A tryptophan sits on a helix of tubulin-specific chaperone A from the fungal family Dacrymycetaceae, offering a broad aromatic face among many charged neighbours. It marks one end of the target site approached here by a nanobody, a single antibody domain. Every statement about binding rests on a computer's assessment of a modelled interface, so neither the structures nor the outcomes are measured.

The target sequence: MSDSKTLRNQLRIKTGVVNRLGKEHALYMKEAEENTRKVDTLVSSGTADEWDVKAAKRLQDESGRMIVDVRERLEKAADDLRDLVASTVGEPGVGESEEWANADKALELLAA

The starting nanobody: EVQLVESGGGLVQAGGSLRLSCVASGITFGEPSMAWYRQPPGNERDWVATIGISGIIYADSVKGRFTVSRDNAKNTLYLQMNSLEPEDTATYYCWDSKHGIWGQGTLVTVSS

Folding the sequences together gives this model.
């Protein structure tokens, strides 16, 4: 059984993880779009160096894997936070805390 | 202007360790993915590892022996190479995905 300070600290930490992974996911998505355009440009030019094309294509593949990985980690972190939010909504000193409200907000923004 | 400069190559005996550095100028560290490649003498350039925003992917041949890291404050990418084998002999290049540029390379020679 955890005290109010411990639960609020857990809420704060898990909210930070969700927010960080969300930002990372957005940055990877941007990189993937930019790299797809780069591959298209290099291939269509017909004059690009062989290793420039190969490196860009490899990154295209790796970006896809990184996006899947970050998305899976985000889903797990969001589920973990959601469970904590639900289990603490009625806890004295926790459910009315700023930490709880921030956690609930982070989950709401993810669903949007 | 973006420039990549590798350093830290040299002669090392099998089983030894070496740490390579790649210093970038003209890029804000924490940006898109960077990679290490290597070109064994008389052979094609091979992919070694890619470091993204939060993830690192290694070629199977180096997994468990090589570690990629970066230091945003120093604008530097690192490759720590342990348990080196003669087959690791190559010129090592860093690659910047955003600008599609290569460093000049640094030679690593692993003697048996």
């Amino acid at each position: 059984m955890s005290d109010s300070k411990t639960l609020r600290n857990q809420l704060r930490i898990k909210t930070g993880v969700v927010n960080r992974l969300g930002k990372e996911h957005a940055l990877y998505m941007k990189e993937a779009e930019e790299n797809t355009r780069k591959v298209d440009t290099l291939v269509s030019s017909g004059t690009a160096d062989e290793w420039d094309v190969k490196a860009a294509k490899r990154l295209q593949d790796e970006s896809g894997r990184m996006i899947v990985d970050v998305r899976e980690r985000l889903e797990k972190a969001a589920d973990d936070l959601r469970d904590l939010v639900a289990s603490t909504v009625g806890e004295p000193g926790v459910g009315e805390s700023e930490e709880w409200a921030n956690a609930d907000k982070a989950l709401e923004l993810l669903a949007a | 202007e973006v420039q990549l400069v590798e350093s830290g190559g040299g002669l090392v005996q099998a089983g030894g360790s070496l740490r390579l550095s790649c210093v970038a100028s003209g890029i804000t560290f924490g940006e898109p993915s960077m990679a290490w490649y290597r070109q064994p003498p008389g052979n094609e350039r091979d992919w070694v590892a890619t470091i993204g925003i939060s993830g690192i992917i290694y070629a199977d041949s180096v997994k468990g022996r090589f570690t990629v890291s970066r230091d945003n404050a120093k604008n530097t990418l690192y490759l720590q190479m342990n348990s080196l084998e003669p087959e690791d002999t190559a010129t090592y290049y860093c690659w910047d995905s955003k600008h599609g540029i290569w460093g000049q390379g640094t030679l690593v020679t692993v003697s048996s």

Residues are numbered sequentially along each chain, without an antibody numbering scheme. At the start, the binder's framework residues Glu44, Arg45 and Trp102 gather around that tryptophan, the target's Trp51. The binder's CDR3 loop reaches the target's Lys38 and Leu59, CDR1 meets its Glu31, and CDR2 lies against its Tyr28 and Met66. Each step changes the best design so far and is compared with it.

The first step changes Thr50 to Lys and Gly52 to Trp, both in CDR2, and ranks far worse. Originally, Thr50 grazes the target's Leu59, Glu62 and Met66, while Gly52 skims its Tyr28 and Met66. The variant has no reliable modelled placement. Crowding is plausible, since light contact need not mean spare room, but neither change can be blamed individually.

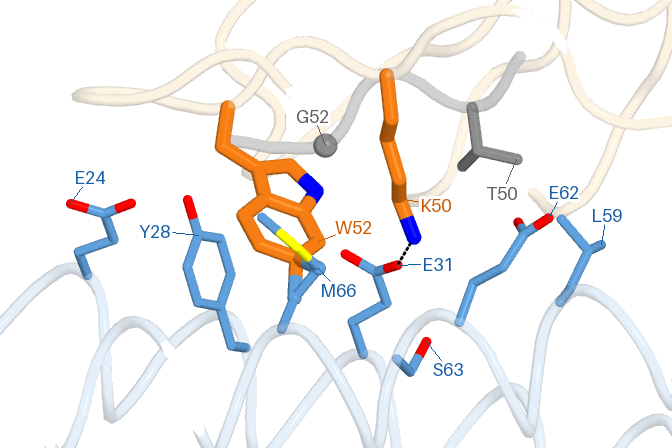
Binder Thr50 to Lys and Gly52 to Trp near the target's Tyr28, Glu62 and Met66, with old side chains gray, new ones orange and target residues blue. Dashes in these pictures mark polar contacts in a single prediction; a bond that most other predictions lack is treated as absent in the text.

Changing Ile57 to Val in CDR2 is predicted to be damaging. The isoleucine rests against the target's Glu62, Arg65 and Met66. Valine is one carbon shorter and may fill that surface less well, although its own contacts are too uncertain to describe.

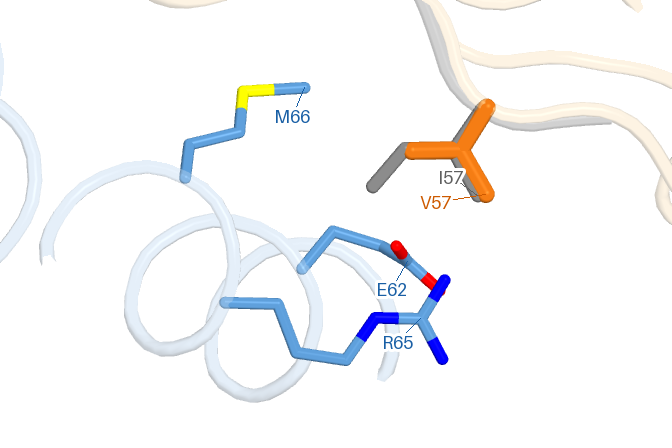
Binder Ile57 to Val, overlaid on the earlier pose beside the target's Glu62, Arg65 and Met66.

With Ser33 to His in CDR1, the modelled interaction gets weaker. The serine hydrogen-bonds to the target's Glu31 through both backbone and side chain. No dependable pose emerges for histidine, whose ring may be unable to reproduce that short-range geometry.

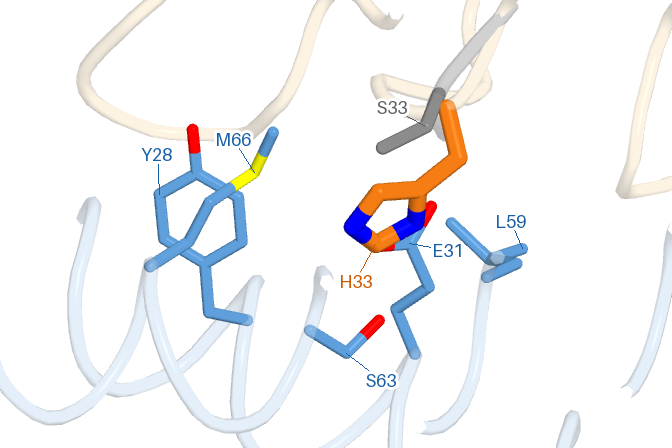
Binder Ser33 to His, overlaid on the earlier pose near the target's Tyr28, Glu31 and Leu59.

Pairing Ser33 to Ala with Ser97 to Trp brings a large predicted loss. Alanine removes the hydroxyl that bonds to the target's Glu31, and tryptophan adds bulk in CDR3, where Ser97 makes a backbone hydrogen bond to the target's Lys38. Either could be responsible, and the resulting arrangement is uncertain.

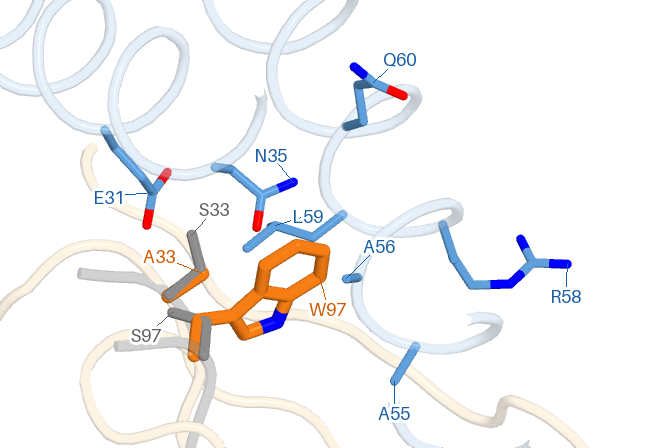
Binder Ser33 to Ala and Ser97 to Trp, overlaid on the earlier pose near the target's Glu31, Asn35 and Leu59.

Next, Ile53 to Trp in CDR2 is predicted to destabilize the complex greatly. The isoleucine nestles against the target's Glu24, Leu27 and Tyr28, and its backbone hydrogen-bonds to that tyrosine. Tryptophan is also hydrophobic, but its wide, rigid rings may not fit the same space. No trustworthy pose is available to check this.

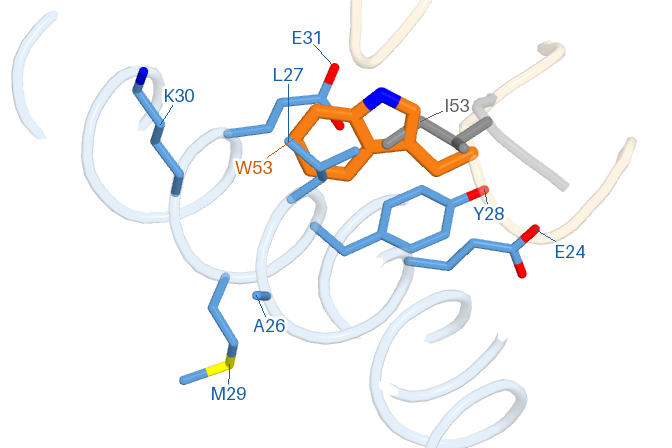
Binder Ile53 to Trp, overlaid on the earlier pose by the target's Glu24, Leu27 and Tyr28.

Lys98 to Trp, in CDR3, ranks much worse. The lysine's contact is a backbone hydrogen bond to the target's Lys38, which tryptophan could in principle keep. The variant cannot be placed with confidence, and the contacts do not explain the loss.

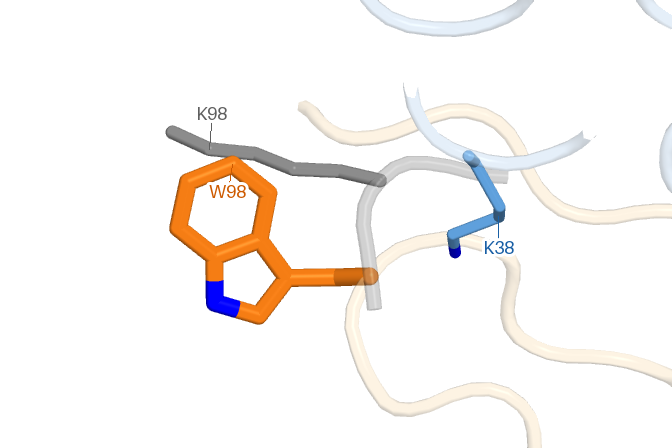
Binder Lys98 to Trp beside the target's Lys38.

A predicted loss follows from Ser33 to Asn. The asparagine leans on the target's Leu59 in place of serine's hydrogen bonds to Glu31. Elsewhere, binder Ser54 gains packing on the target's Tyr28, but Ile53 loses its hold on the target's Glu24 and its backbone bond to Tyr28. The salt bridge from binder Glu44 to target Lys54 also goes. The new packing apparently cannot repay these losses.

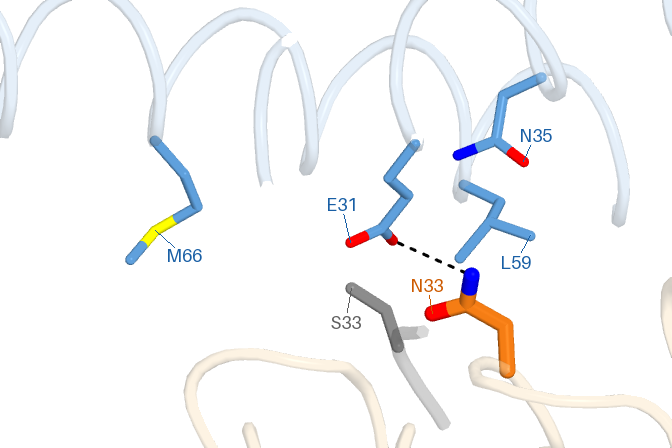
Binder Ser33 to Asn among the target's Glu31, Asn35, Leu59 and Met66.

Together, Gly52 to Asp and Ser97 to Met are predicted to be very damaging. One puts a charge where glycine brushed the target's Tyr28 and Met66, and the other lengthens a residue whose backbone bonds to the target's Lys38. Their contributions cannot be separated here, and the pose is unresolved.

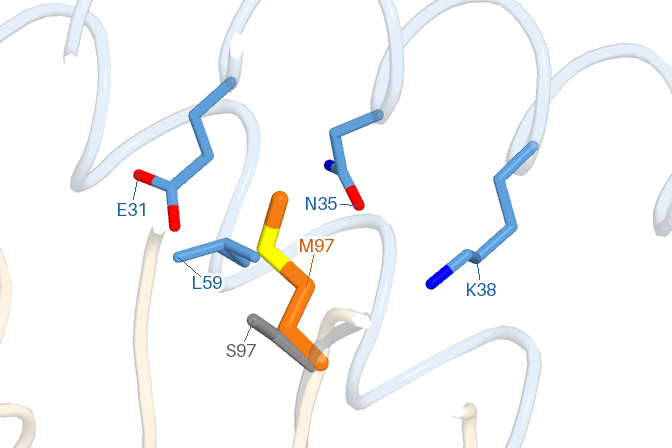
Binder Ser97 to Met, overlaid on the earlier pose near the target's Asn35, Lys38 and Leu59.

Gly52 to Asp alone also ranks far worse, again without a credible pose. This change is therefore sufficient for a large predicted loss, leaving the methionine's effect unknown. Both aspartate and the earlier tryptophan add a side chain beside the target's Tyr28 and Met66, suggesting that the loop needs glycine's small size or backbone flexibility.

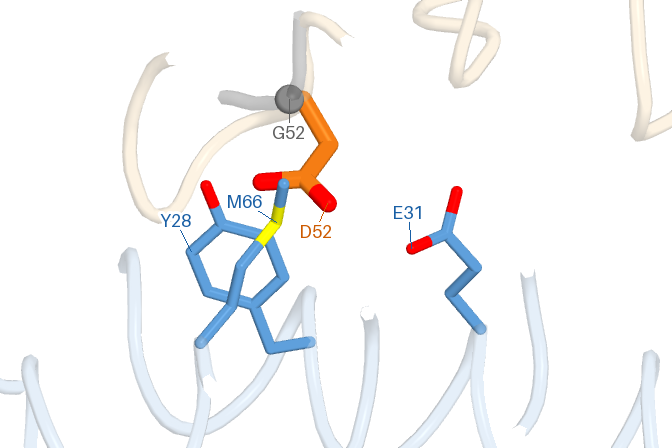
Binder Gly52 to Asp, overlaid on the earlier pose near the target's Tyr28, Glu31 and Met66.

When Thr50 changes to Ile, the modelled interaction gets much weaker. Isoleucine keeps threonine's branching but adds bulk and lacks its hydroxyl. Its placement is uncertain, but a small polar group may better suit this spot beside the target's Leu59, Glu62 and Met66.

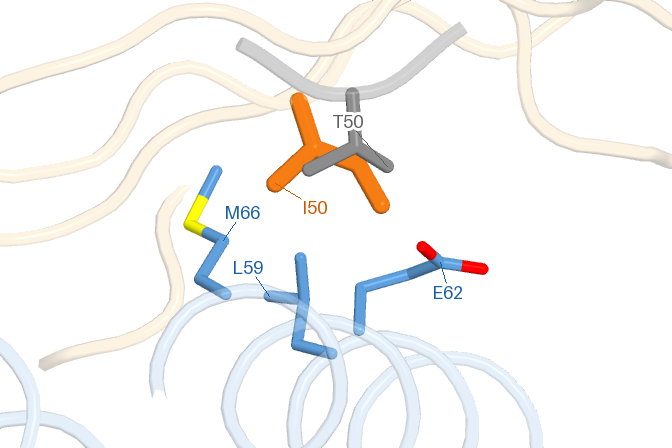
Binder Thr50 to Ile facing the target's Leu59, Glu62 and Met66.

The combination of Ile53 to Arg and Trp95 to Ile gives a large predicted loss. Arginine brings charge to the packing against the target's Leu27 and Tyr28, while isoleucine shrinks the CDR3 side chain covering its Ala55, Ala56 and Leu59. Disrupting either patch could account for the result, and no reliable pose distinguishes them.

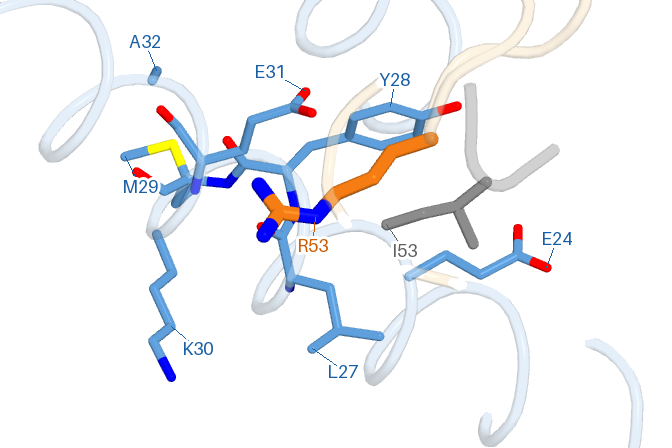
Binder Ile53 to Arg, overlaid on the earlier pose by the target's Glu24, Leu27 and Tyr28.

Gly55 to Phe, in CDR2, is predicted to be tolerated, ranking about the same. Glycine's backbone hydrogen bond to the target's Tyr28 gives way to ring packing on Tyr28, Glu31, Ser63 and Met66, and binder Ser54 also settles against the tyrosine. However, binder Pro32, Glu44 and Ile53 lose contacts with the target's Glu31, Lys54 and Glu24, respectively. There seems to be room here, but the exchange roughly cancels out, and the starting design remains the best design so far.

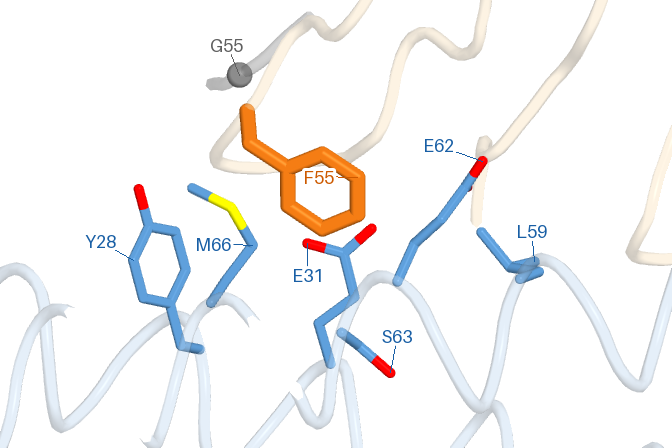
Binder Gly55 to Phe, with the old binder overlaid on the new pose, near the target's Tyr28, Glu31, Ser63 and Met66.

Changing Gly55 to Arg along with Gly100 to Leu is predicted to be advantageous. Arginine trades the backbone bond to the target's Tyr28 for packing on its Met66. In CDR3, where glycine only skimmed the target's Lys38 and Asp52, leucine makes a hydrophobic contact with the target's Leu42. Binder Ser54 and Trp95 gain hydrogen bonds to the target's Tyr28 and Asp52, respectively. Meanwhile, the target's Glu31 loses Pro32 packing and the Ser33 backbone bond, and its Glu24 loses Ile53. The added packing may explain the gain, though neither change can be credited alone. Both are carried forward.

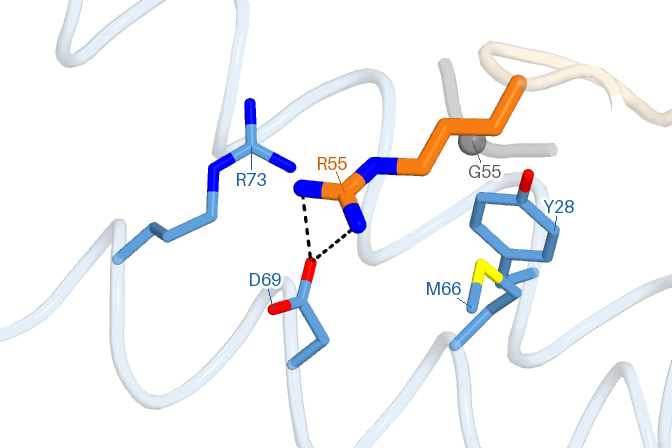
Binder Gly55 to Arg near the target's Tyr28, Met66, Asp69 and Arg73.

On this new background, Thr50 to Leu with Ser97 to Asp ranks far worse. Thr50 now packs against and hydrogen-bonds to the target's Glu62, whereas leucine merely brushes its Leu59. Aspartate keeps the backbone bond to the target's Lys38, adds a salt bridge to it and touches Leu59. Losing threonine is the likelier cause, given the isoleucine result, but the pair does not prove it. An extra salt bridge is no guarantee of a predicted gain.

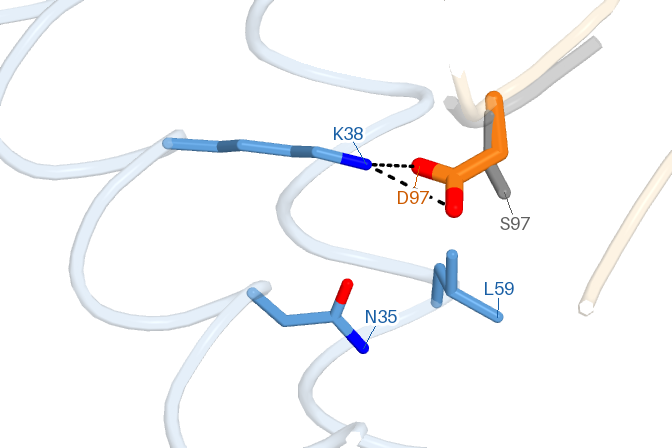
Binder Ser97 to Asp beside the target's Asn35, Lys38 and Leu59.

Ser33 to His, tried on the current design, is predicted to be neutral and is not kept. Serine now lies against the target's Leu59, and histidine retains that contact while also touching Glu31. The same change probably costs less than before because serine no longer has hydrogen bonds to Glu31 to lose.

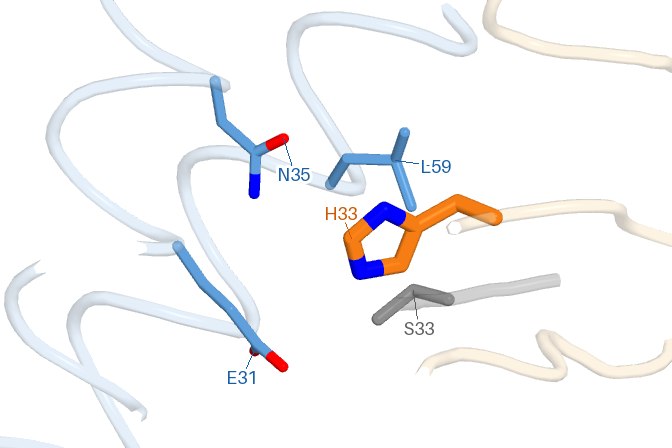
Binder Ser33 to His near the target's Glu31, Asn35 and Leu59.

Ser54 to Leu, in CDR2, is predicted to stabilize the complex and is kept. Serine's hydrogen bond to the target's Tyr28 is replaced by packing across Glu24, Leu27 and Tyr28. Covering this largely nonpolar patch appears to be worth more than the bond.

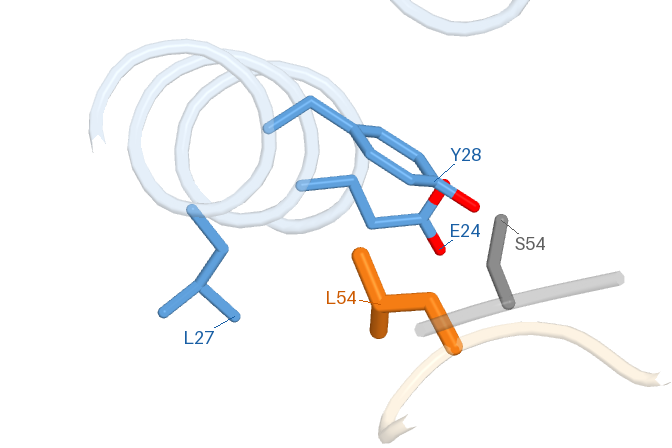
Binder Ser54 to Leu against the target's Glu24, Leu27 and Tyr28.

The best design overall carries Ser54 to Leu, Gly55 to Arg and Gly100 to Leu. It ranks far better than the start, and its predicted interface is moderately confident.

Its sequence: EVQLVESGGGLVQAGGSLRLSCVASGITFGEPSMAWYRQPPGNERDWVATIGILRIIYADSVKGRFTVSRDNAKNTLYLQMNSLEPEDTATYYCWDSKHLIWGQGTLVTVSS

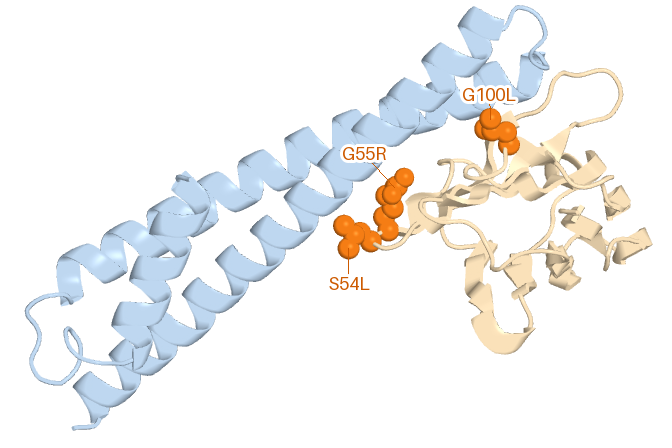
The final complex, with the target pale blue, the binder pale orange and the changed side chains as orange spheres.

For this target, the predictions favor hydrophobic packing at both ends of the site, with polar contacts between. Binder Leu54 covers the target's Leu27 and Tyr28, the patch first held by Ile53, while Leu100 meets the target's Leu42. Binder Arg55 suits a mixed surface, packing in the final model on the target's Tyr28 and Met66 and forming salt bridges with its Glu31 and Glu62. Binder Trp95 and Trp102 supply broad rings that cover the target's Ala55 and hydrogen-bond to its Asp52, while Glu44, Arg45 and Trp102 still enclose the target's Trp51.

The predictions also favor keeping glycine at binder position 52, a small hydroxyl-bearing residue at 50 for the target's Glu62, and isoleucine at 57 for its Met66. Serine is the safer choice at 33, and also at 97, although that position is never changed alone. They argue against tryptophan at 53 or 98, shortening Ile57, and adding bulk at 50 or 52, where the starting contacts are light but there seems to be little room.